# Side-chain choices in a minibinder against an alpha/beta hydrolase

A glutamate projects from a helix of the target, an alpha/beta hydrolase from Actinomycetes, and accepts hydrogen bonds from a short loop of the binder. Nearby, the target presents a tyrosine, a serine, leucines and strand histidines. The binder is a 68-residue miniprotein with three helices.

Target sequence: MLVTPSSRRFPQNLRQAPPGSRGPVRKRWQIVVAYVVIPGIDGSDERHWQSLWERQWGTSAVRIAPASWSEPDLGDWVEAVGRAYREAVRHDERVVLVAHSLGCWAAAAWLAGNPSSPVAGAFLVAPPDPHGPAFPSAAGTFLTVPARPLPCPALVVGSDDDPYCTPETAAGLADRWEAHWHLAGAYGHLNSASGLGAWPYGRELLDSLIR

Starting binder sequence: MRTRQERIEEKAAEFLVRLYINFRSPEAMEIALQNFRDYPERDGIDDPADQEAAWQIIEREYRKLAAQ

Predicted structure:
């Protein structure tokens, strides 16, 4: 079943919302969630936005721990997502998947196999094209993962000059996943080399998905 | 105790306040709006009729603010 995601235009002249909200509103703005951090092949170094966010999140974040970062195996990585999810869910029932690159496919595969496990959102940054010439040769087992509707709110973030996936292909993946789509600009593979730092804009995108 | 209509209005206002206080980019605001449409129960509104009523308030007020 194919479902086309809605495209929405943001109005230009927004103003501060009315100051009529009181009491319970503050609790909703302090919603605690747990994060499962899912890097791509070779992991995410200390300057990567995932690592910087994980440091800010502290015990609310669980990074997956697959057997190998450089020789990724789909079954192993799906099991690693599952283990991290089980740890995260003990911390808070609202779990968010935060994935980059090959990790996006591990997240998608885990969600497909676990549709009844509650996930508050999936943040899928720079998925590589499984049919593209740059798809990591070591990640062959990941070629078996179909792109199908995800069982939770999701957002795909792409980059104009990502060597692993064209914007058109990434938007097509978002469509097949029934995820929101956002093109962030020309930021390479959206990794530590992209100059993002703690990426406050990406954090805003993540928060919009789980709010 | 609040009436049903007052609860709906309060939920819509809470969402709008979060939207304008927490987000600066129009792209993030649009994603949050679509998420409310797709998953309104996550904002504490379980009755489908109440969900639709809250959305109509949110959309209307967002459109008014955007036109200014």
């Amino acid at each position: 079943m194919l479902v086309t995601p809605s495209s929405r235009r943001f109005p230009q002249n927004l103003r501060q919302a009315p100051p009529g909200s009181r009491g319970p509103v503050r609790k909703r703005w302090q919603i605690v969630v747990a994060y499962v951090v899912i890097p791509g092949i070779d992991g995410s170094d200390e300057r990567h936005w995932q690592s910087l966010w994980e440091r800010q999140w502290g015990t609310s974040a669980v990074r997956i721990a697959p057997a190998s970062w450089s020789e990724p195996d789909l079954g192993d990585w799906v099991e690693a997502v599952g283990r991290a999810y089980r740890e995260a869910v003990r911390h808070d029932e609202r779990v968010v998947l935060v994935a980059h690159s090959l990790g996006c496919w591990a997240a998608a595969a885990w969600l497909a196999g676990n549709p009844s496990s509650p996930v508050a959102g999936a943040f899928l940054v720079a998925p590589p094209d499984p049919h593209g010439p740059a798809f990591p040769s070591a990640a062959g087992t990941f070629l078996t993962v179909p792109a199908r509707p995800l069982p939770c709110p999701a957002l795909v973030v792409g980059s104009d000059d990502d060597p692993y996936c064209t914007p058109e292909t990434a938007a097509g993946l978002a469509d097949r996943w029934e995820a929101h789509w956002h093109l962030a600009g020309a930021y390479g593979h959206l990794n530590s080399a992209s100059g993002l730092g703690a990426w406050p804009y990406g954090r805003e995108l993540l928060d919009s998905l789980i709010r | 105790m609040r009436t049903r209509q007052e609860r709906i209005e309060e939920k819509a206002a809470e969402f709008l306040v979060r939207l304008y206080i927490n987000f600066r980019s129009p792209e993030a605001m649009e994603i949050a709006l679509q998420n409310f449409r797709d998953y309104p129960e996550r904002d504490g509104i379980d009755d489908p009729a109440d969900q639709e009523a809250a959305w109509q308030i949110i959309e209307r007020e967002y459109r008014k603010l955007a036109a200014q």

Every structure and effect described here comes from computational prediction, and none is measured.

The glutamate is target E204, and the loop that meets it joins the binder's first and second helices. The second helix lies across target L155, H180, H182 and S208, and the loop after it reaches target A120 and P153. Each mutant carries replacements in the binder and is compared with the parent, the best design up to that point.

## 1. F23I

Binder F23, in the loop after the first helix, rests against target E204, D207 and S208. Isoleucine keeps the position hydrophobic but removes the ring.

Against the target, F23I is predicted to perform worse than the parent and is set aside. The mutant cannot be placed reliably, so its contacts are unknown. A flat ring probably covers this stretch of target helix better than a short, branched chain.

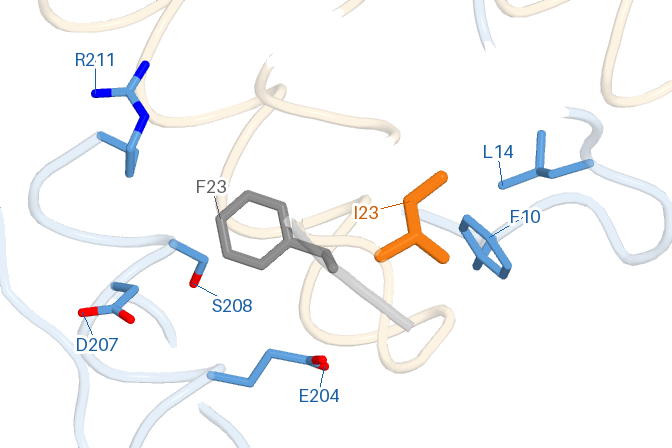
F23I is overlaid on the parent's pose, with the old side chain in gray, the new one in orange, and target F10, L14, E204, D207, S208 and R211 in blue. Only one of the repeated predictions is pictured each time, with dashes for its possible hydrogen bonds; the discussion ignores those that don't recur across predictions.

## 2. R42I

Binder R42, in the loop after the second helix, hydrogen-bonds to the backbone of target V119 and A120 and lies against A120 and P153.

Taken alone, R42I may well bind less tightly than the parent, according to the prediction, so arginine stays. No dependable binding geometry emerges. Isoleucine lacks both the reach and the side-chain hydrogen-bond donors of arginine, which likely accounts for the loss.

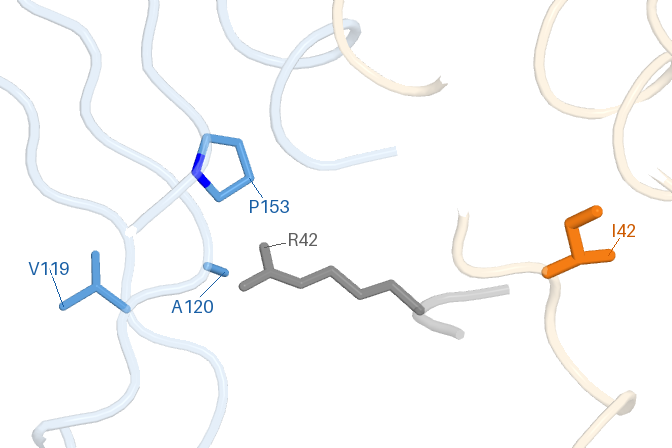
R42I is superimposed on the parent's pose beside target V119, A120 and P153.

## 3. R24M

Binder loop residue R24 hydrogen-bonds to target E204 through its own backbone. Methionine is also long, but uncharged.

R24M leaves the design a weaker predicted binder and is dropped. Its position on the target is uncertain. Methionine could make the same backbone bond, so that contact does not explain the result. Arginine's positive charge may help near this acidic patch.

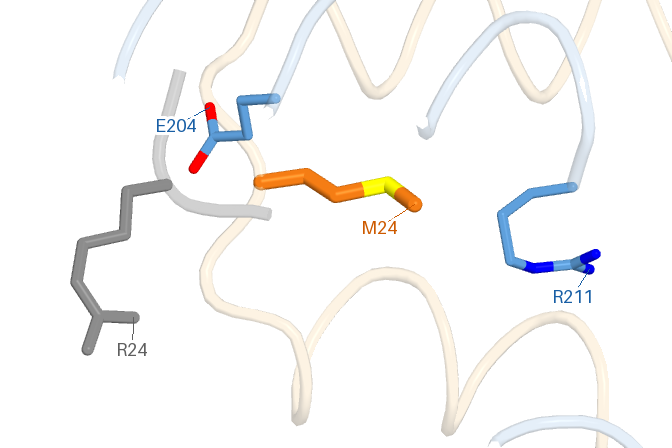
R24M is laid onto the parent's pose near target E204 and R211.

## 4. E61K/L65A

Both replacements fall in the binder's third helix. E61 has no lasting contact with the target, and L65 only grazes target L14 and R15.

E61K/L65A is expected to show stronger binding than the parent, and both replacements are carried forward. Neither new residue steadily touches the target. The binder shifts, and its Y20 loses contact with target R15. These contacts do not explain the gain, and neither replacement can be credited separately.

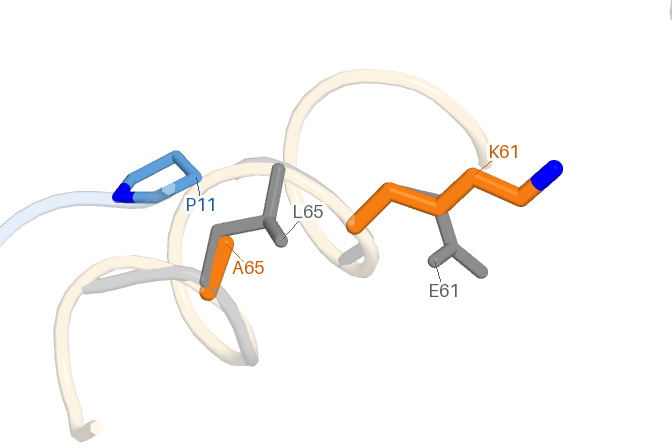
E61K/L65A is shown with target P11, the previous binder overlaid on the new pose.

## 5. R18M

In the starting design, R18 of the binder's first helix touches target W29 and sits near the like charge of target R211. In the present parent it has no consistent partner. Methionine removes its charge.

R18M is predicted to perform far worse against the target than the parent, which is retained. The complex is too uncertain to read contacts from. Arginine may contribute through overall electrostatics or by supporting the binder's fold.

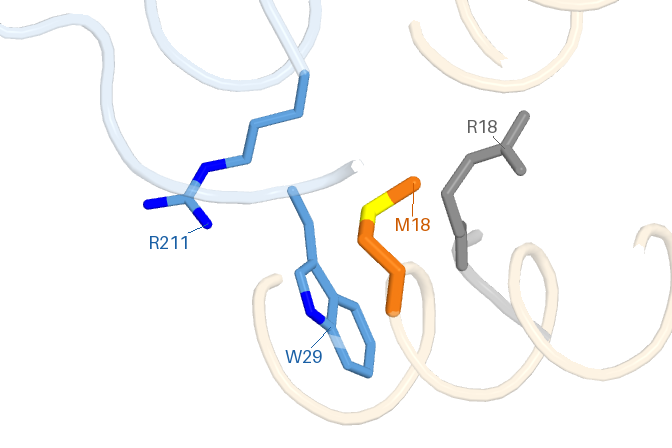
R18M is shown near target W29 and R211.

## 6. R18K

The same binder arginine, with no steady hold on the target, now becomes lysine, which preserves the charge.

On its own, R18K is modelled as likely to bind less tightly than the parent, so R18 remains. Again there is no reliable pose. The penalty is smaller than with methionine, suggesting that charge supplies part of what arginine offers and its guanidinium group something more.

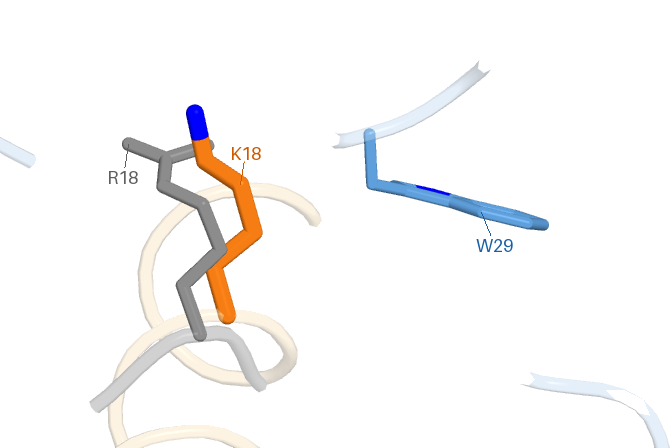
R18K is shown beside target W29.

## 7. A28F

Binder A28, in the second helix, sets its methyl group against target E204. Phenylalanine adds a large ring.

A28F makes the design a far weaker binder in the prediction and is discarded. It finds no well-defined placement. The likely cause is crowding, since a ring here could push target E204 away from the binder loop.

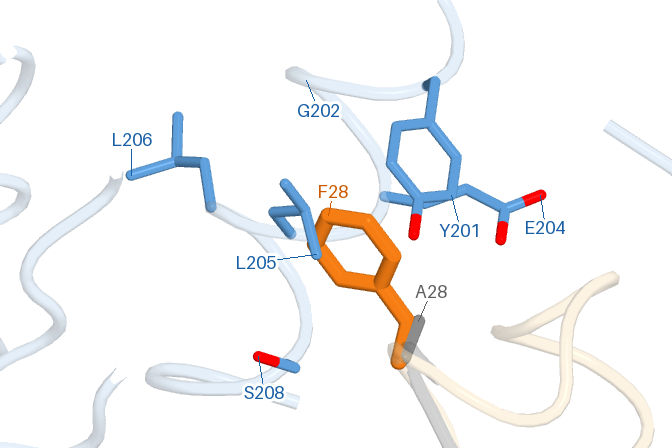
A28F is overlaid on the parent's pose among target Y201, G202, E204, L205, L206 and S208.

## 8. S25T/Q68E

Binder loop residue S25 touches target Y201 and hydrogen-bonds to target E204 through both backbone and side chain. Q68, the binder's last residue, makes no sustained contact.

S25T/Q68E is expected to bind far more weakly than the parent, and neither replacement is kept. No trustworthy pose is available. Threonine's branch next to the backbone may disturb the bonds to E204, but an effect of the added negative charge at position 68 cannot be excluded.

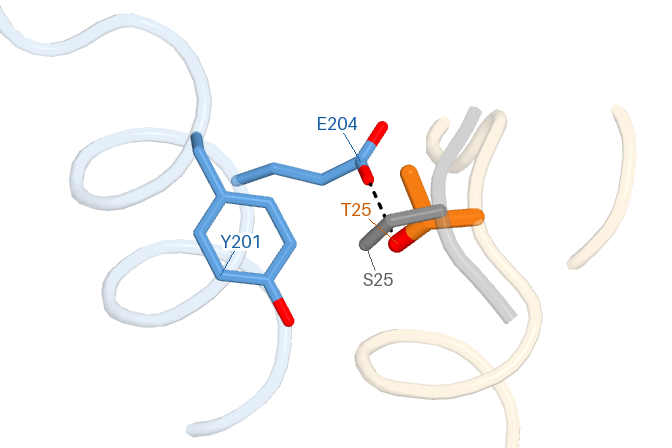
The S25T replacement is shown with target Y201 and E204.

## 9. N22Y

Binder N22 ends the first helix and, in the parent, leans on target R211.

Against the target, N22Y is computed to fare far worse than the parent, so asparagine stays. The new contacts cannot be assigned with confidence. Tyrosine may be too bulky for the place where the helix turns into the interface loop.

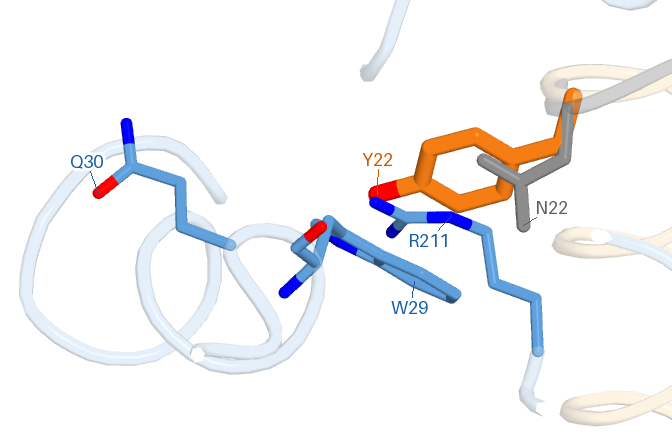
N22Y is superimposed on the parent's pose near target W29, Q30 and R211.

## 10. N35I

Binder N35, in the second helix, hydrogen-bonds to target H180 and to the backbone of target L209, against which it also rests.

By itself, N35I is predicted to bind about as tightly as the parent, and it is not adopted. I35 makes packing contacts with H180 and L209, and the pose shifts. Binder Q34 and D38 gain hydrogen bonds to target H180, while binder I31 loses touch with it. Binder R42 trades the backbone of target V119 and A120 for that of L209. The new interactions appear to offset the lost ones.

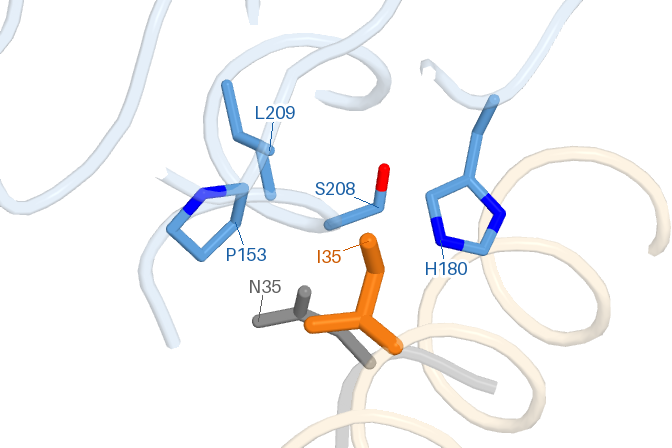
N35I is shown among target P153, H180, S208 and L209.

## 11. S25H

Binder S25, which touches target Y201 and hydrogen-bonds to target E204, now becomes histidine.

S25H leaves the design a far stronger predicted binder, and this mutant becomes the parent. H25 keeps the contact with Y201 and the backbone and side-chain bonds to E204, and now packs against E204 too. Binder N35 also gains packing against target H180. The imidazole ring probably helps by covering more surface while preserving serine's polar role.

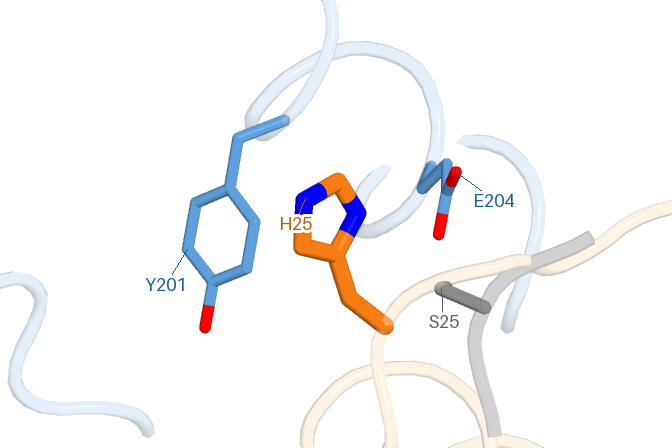
S25H is shown with target Y201 and E204.

## 12. D38R

Binder D38, at the end of the second helix, only brushes target H180. Arginine reverses the charge and lengthens the side chain.

D38R is expected to show stronger binding than the parent and is carried forward. R38 hydrogen-bonds to the backbone of target E178, while binder Q34 loses its packing against target H180. Arginine's reach is the likely advantage, and a positive charge may also suit the neighborhood of a glutamate.

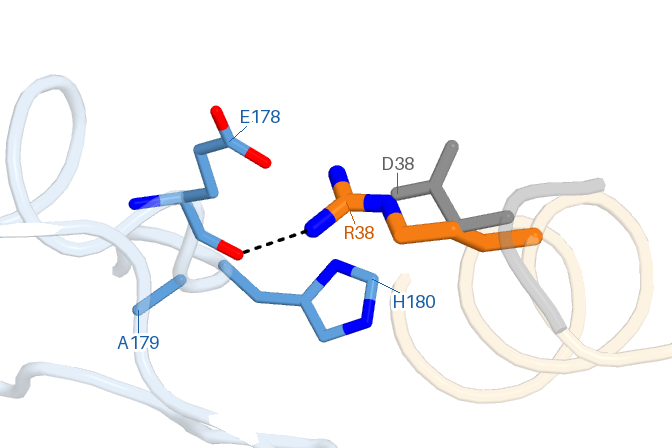
D38R is shown beside target E178, A179 and H180.

## 13. H25S/Q34E

Binder H25, which lies against target Y201 and E204 and hydrogen-bonds to the latter, returns to serine. Binder Q34, in the second helix and scarcely touching target H180, becomes glutamate.

H25S/Q34E is predicted to perform far worse than the parent and is set aside. S25 keeps the hydrogen bonds but loses the packing against E204. The pose shifts, E34 settles against H180, and binder N35 loses its packing there. Given mutant 11, removing histidine probably explains much of the decline, although Q34E is not tested alone.

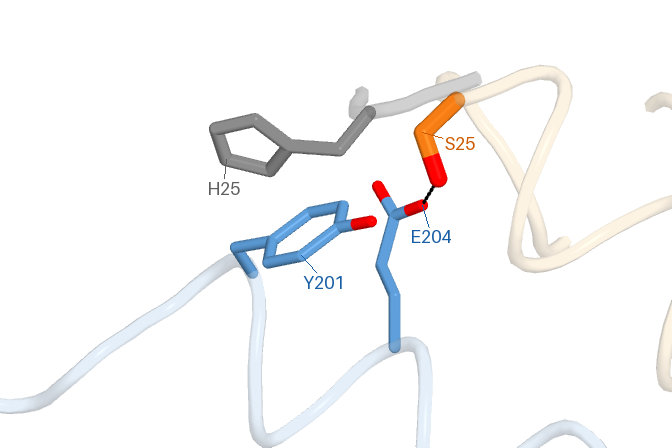
The H25S replacement is shown with target Y201 and E204.

## 14. F23L

Binder F23 still covers target E204, D207 and S208. Leucine is hydrophobic and branches farther from the backbone than isoleucine.

Taken alone, F23L is modelled as binding far less tightly than the parent, so phenylalanine is retained. The mutant has no convincing placement. Both aliphatic replacements lose ground, which suggests that the size and flatness of the ring matter.

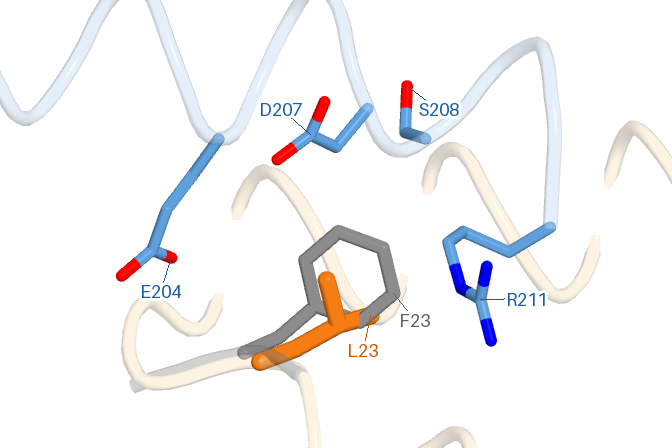
F23L is laid onto the parent's pose beside target E204, D207, S208 and R211.

## 15. I21Y

Binder I21, in the first helix, has no persistent target contact in the parent. Tyrosine offers a longer, aromatic side chain.

I21Y leaves predicted binding about equal to the parent's and is not kept. Y21 reaches target Q16 and W29, and the pose shifts. Whatever the added packing contributes may be offset by that movement.

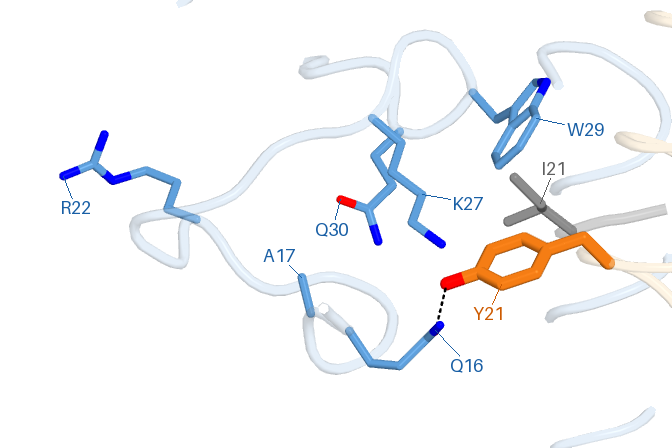
I21Y is shown among target Q16, A17, R22, K27, W29 and Q30.

## What this target wants from a binder

The best design overall is mutant 12, which carries S25H/D38R/E61K/L65A and is predicted to bind far better than the start.

Final binder sequence: MRTRQERIEEKAAEFLVRLYINFRHPEAMEIALQNFRRYPERDGIDDPADQEAAWQIIERKYRKAAAQ

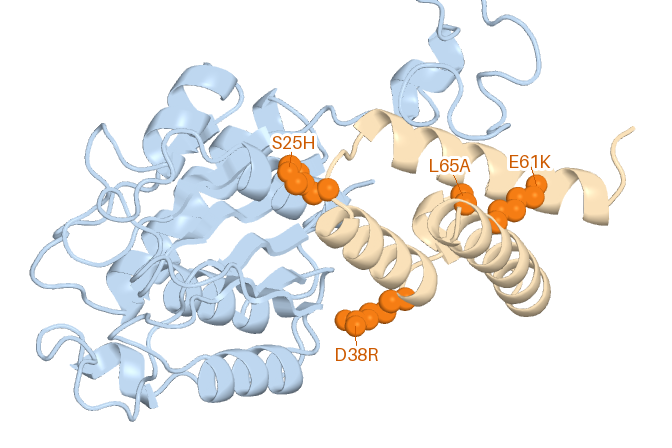
The whole final complex shows the target in pale blue and the binder in pale orange, with side chains that differ from the start as orange spheres.

The predictions favor a binder loop fitted closely around target E204, with phenylalanine at 23, arginine at 24 and a histidine at 25 that both packs and hydrogen-bonds. Beside it they favor a small side chain at 28.

Along the second helix, binder I31 and A32 supply packing, and position 35 accepts asparagine or isoleucine against target H180 and L209. Long hydrogen-bond donors are preferred at binder 38 and 42, where arginines reach the target backbone at E178 and A120. Arginine is also favored at binder 18, as is the E61K/L65A pair, for reasons the contacts leave unclear.

The predictions argue against aliphatic replacements at binder 23, bulky aromatics at 22 or 28, removal of the arginines at 18, 24 or 42, and the combinations S25T/Q68E and H25S/Q34E.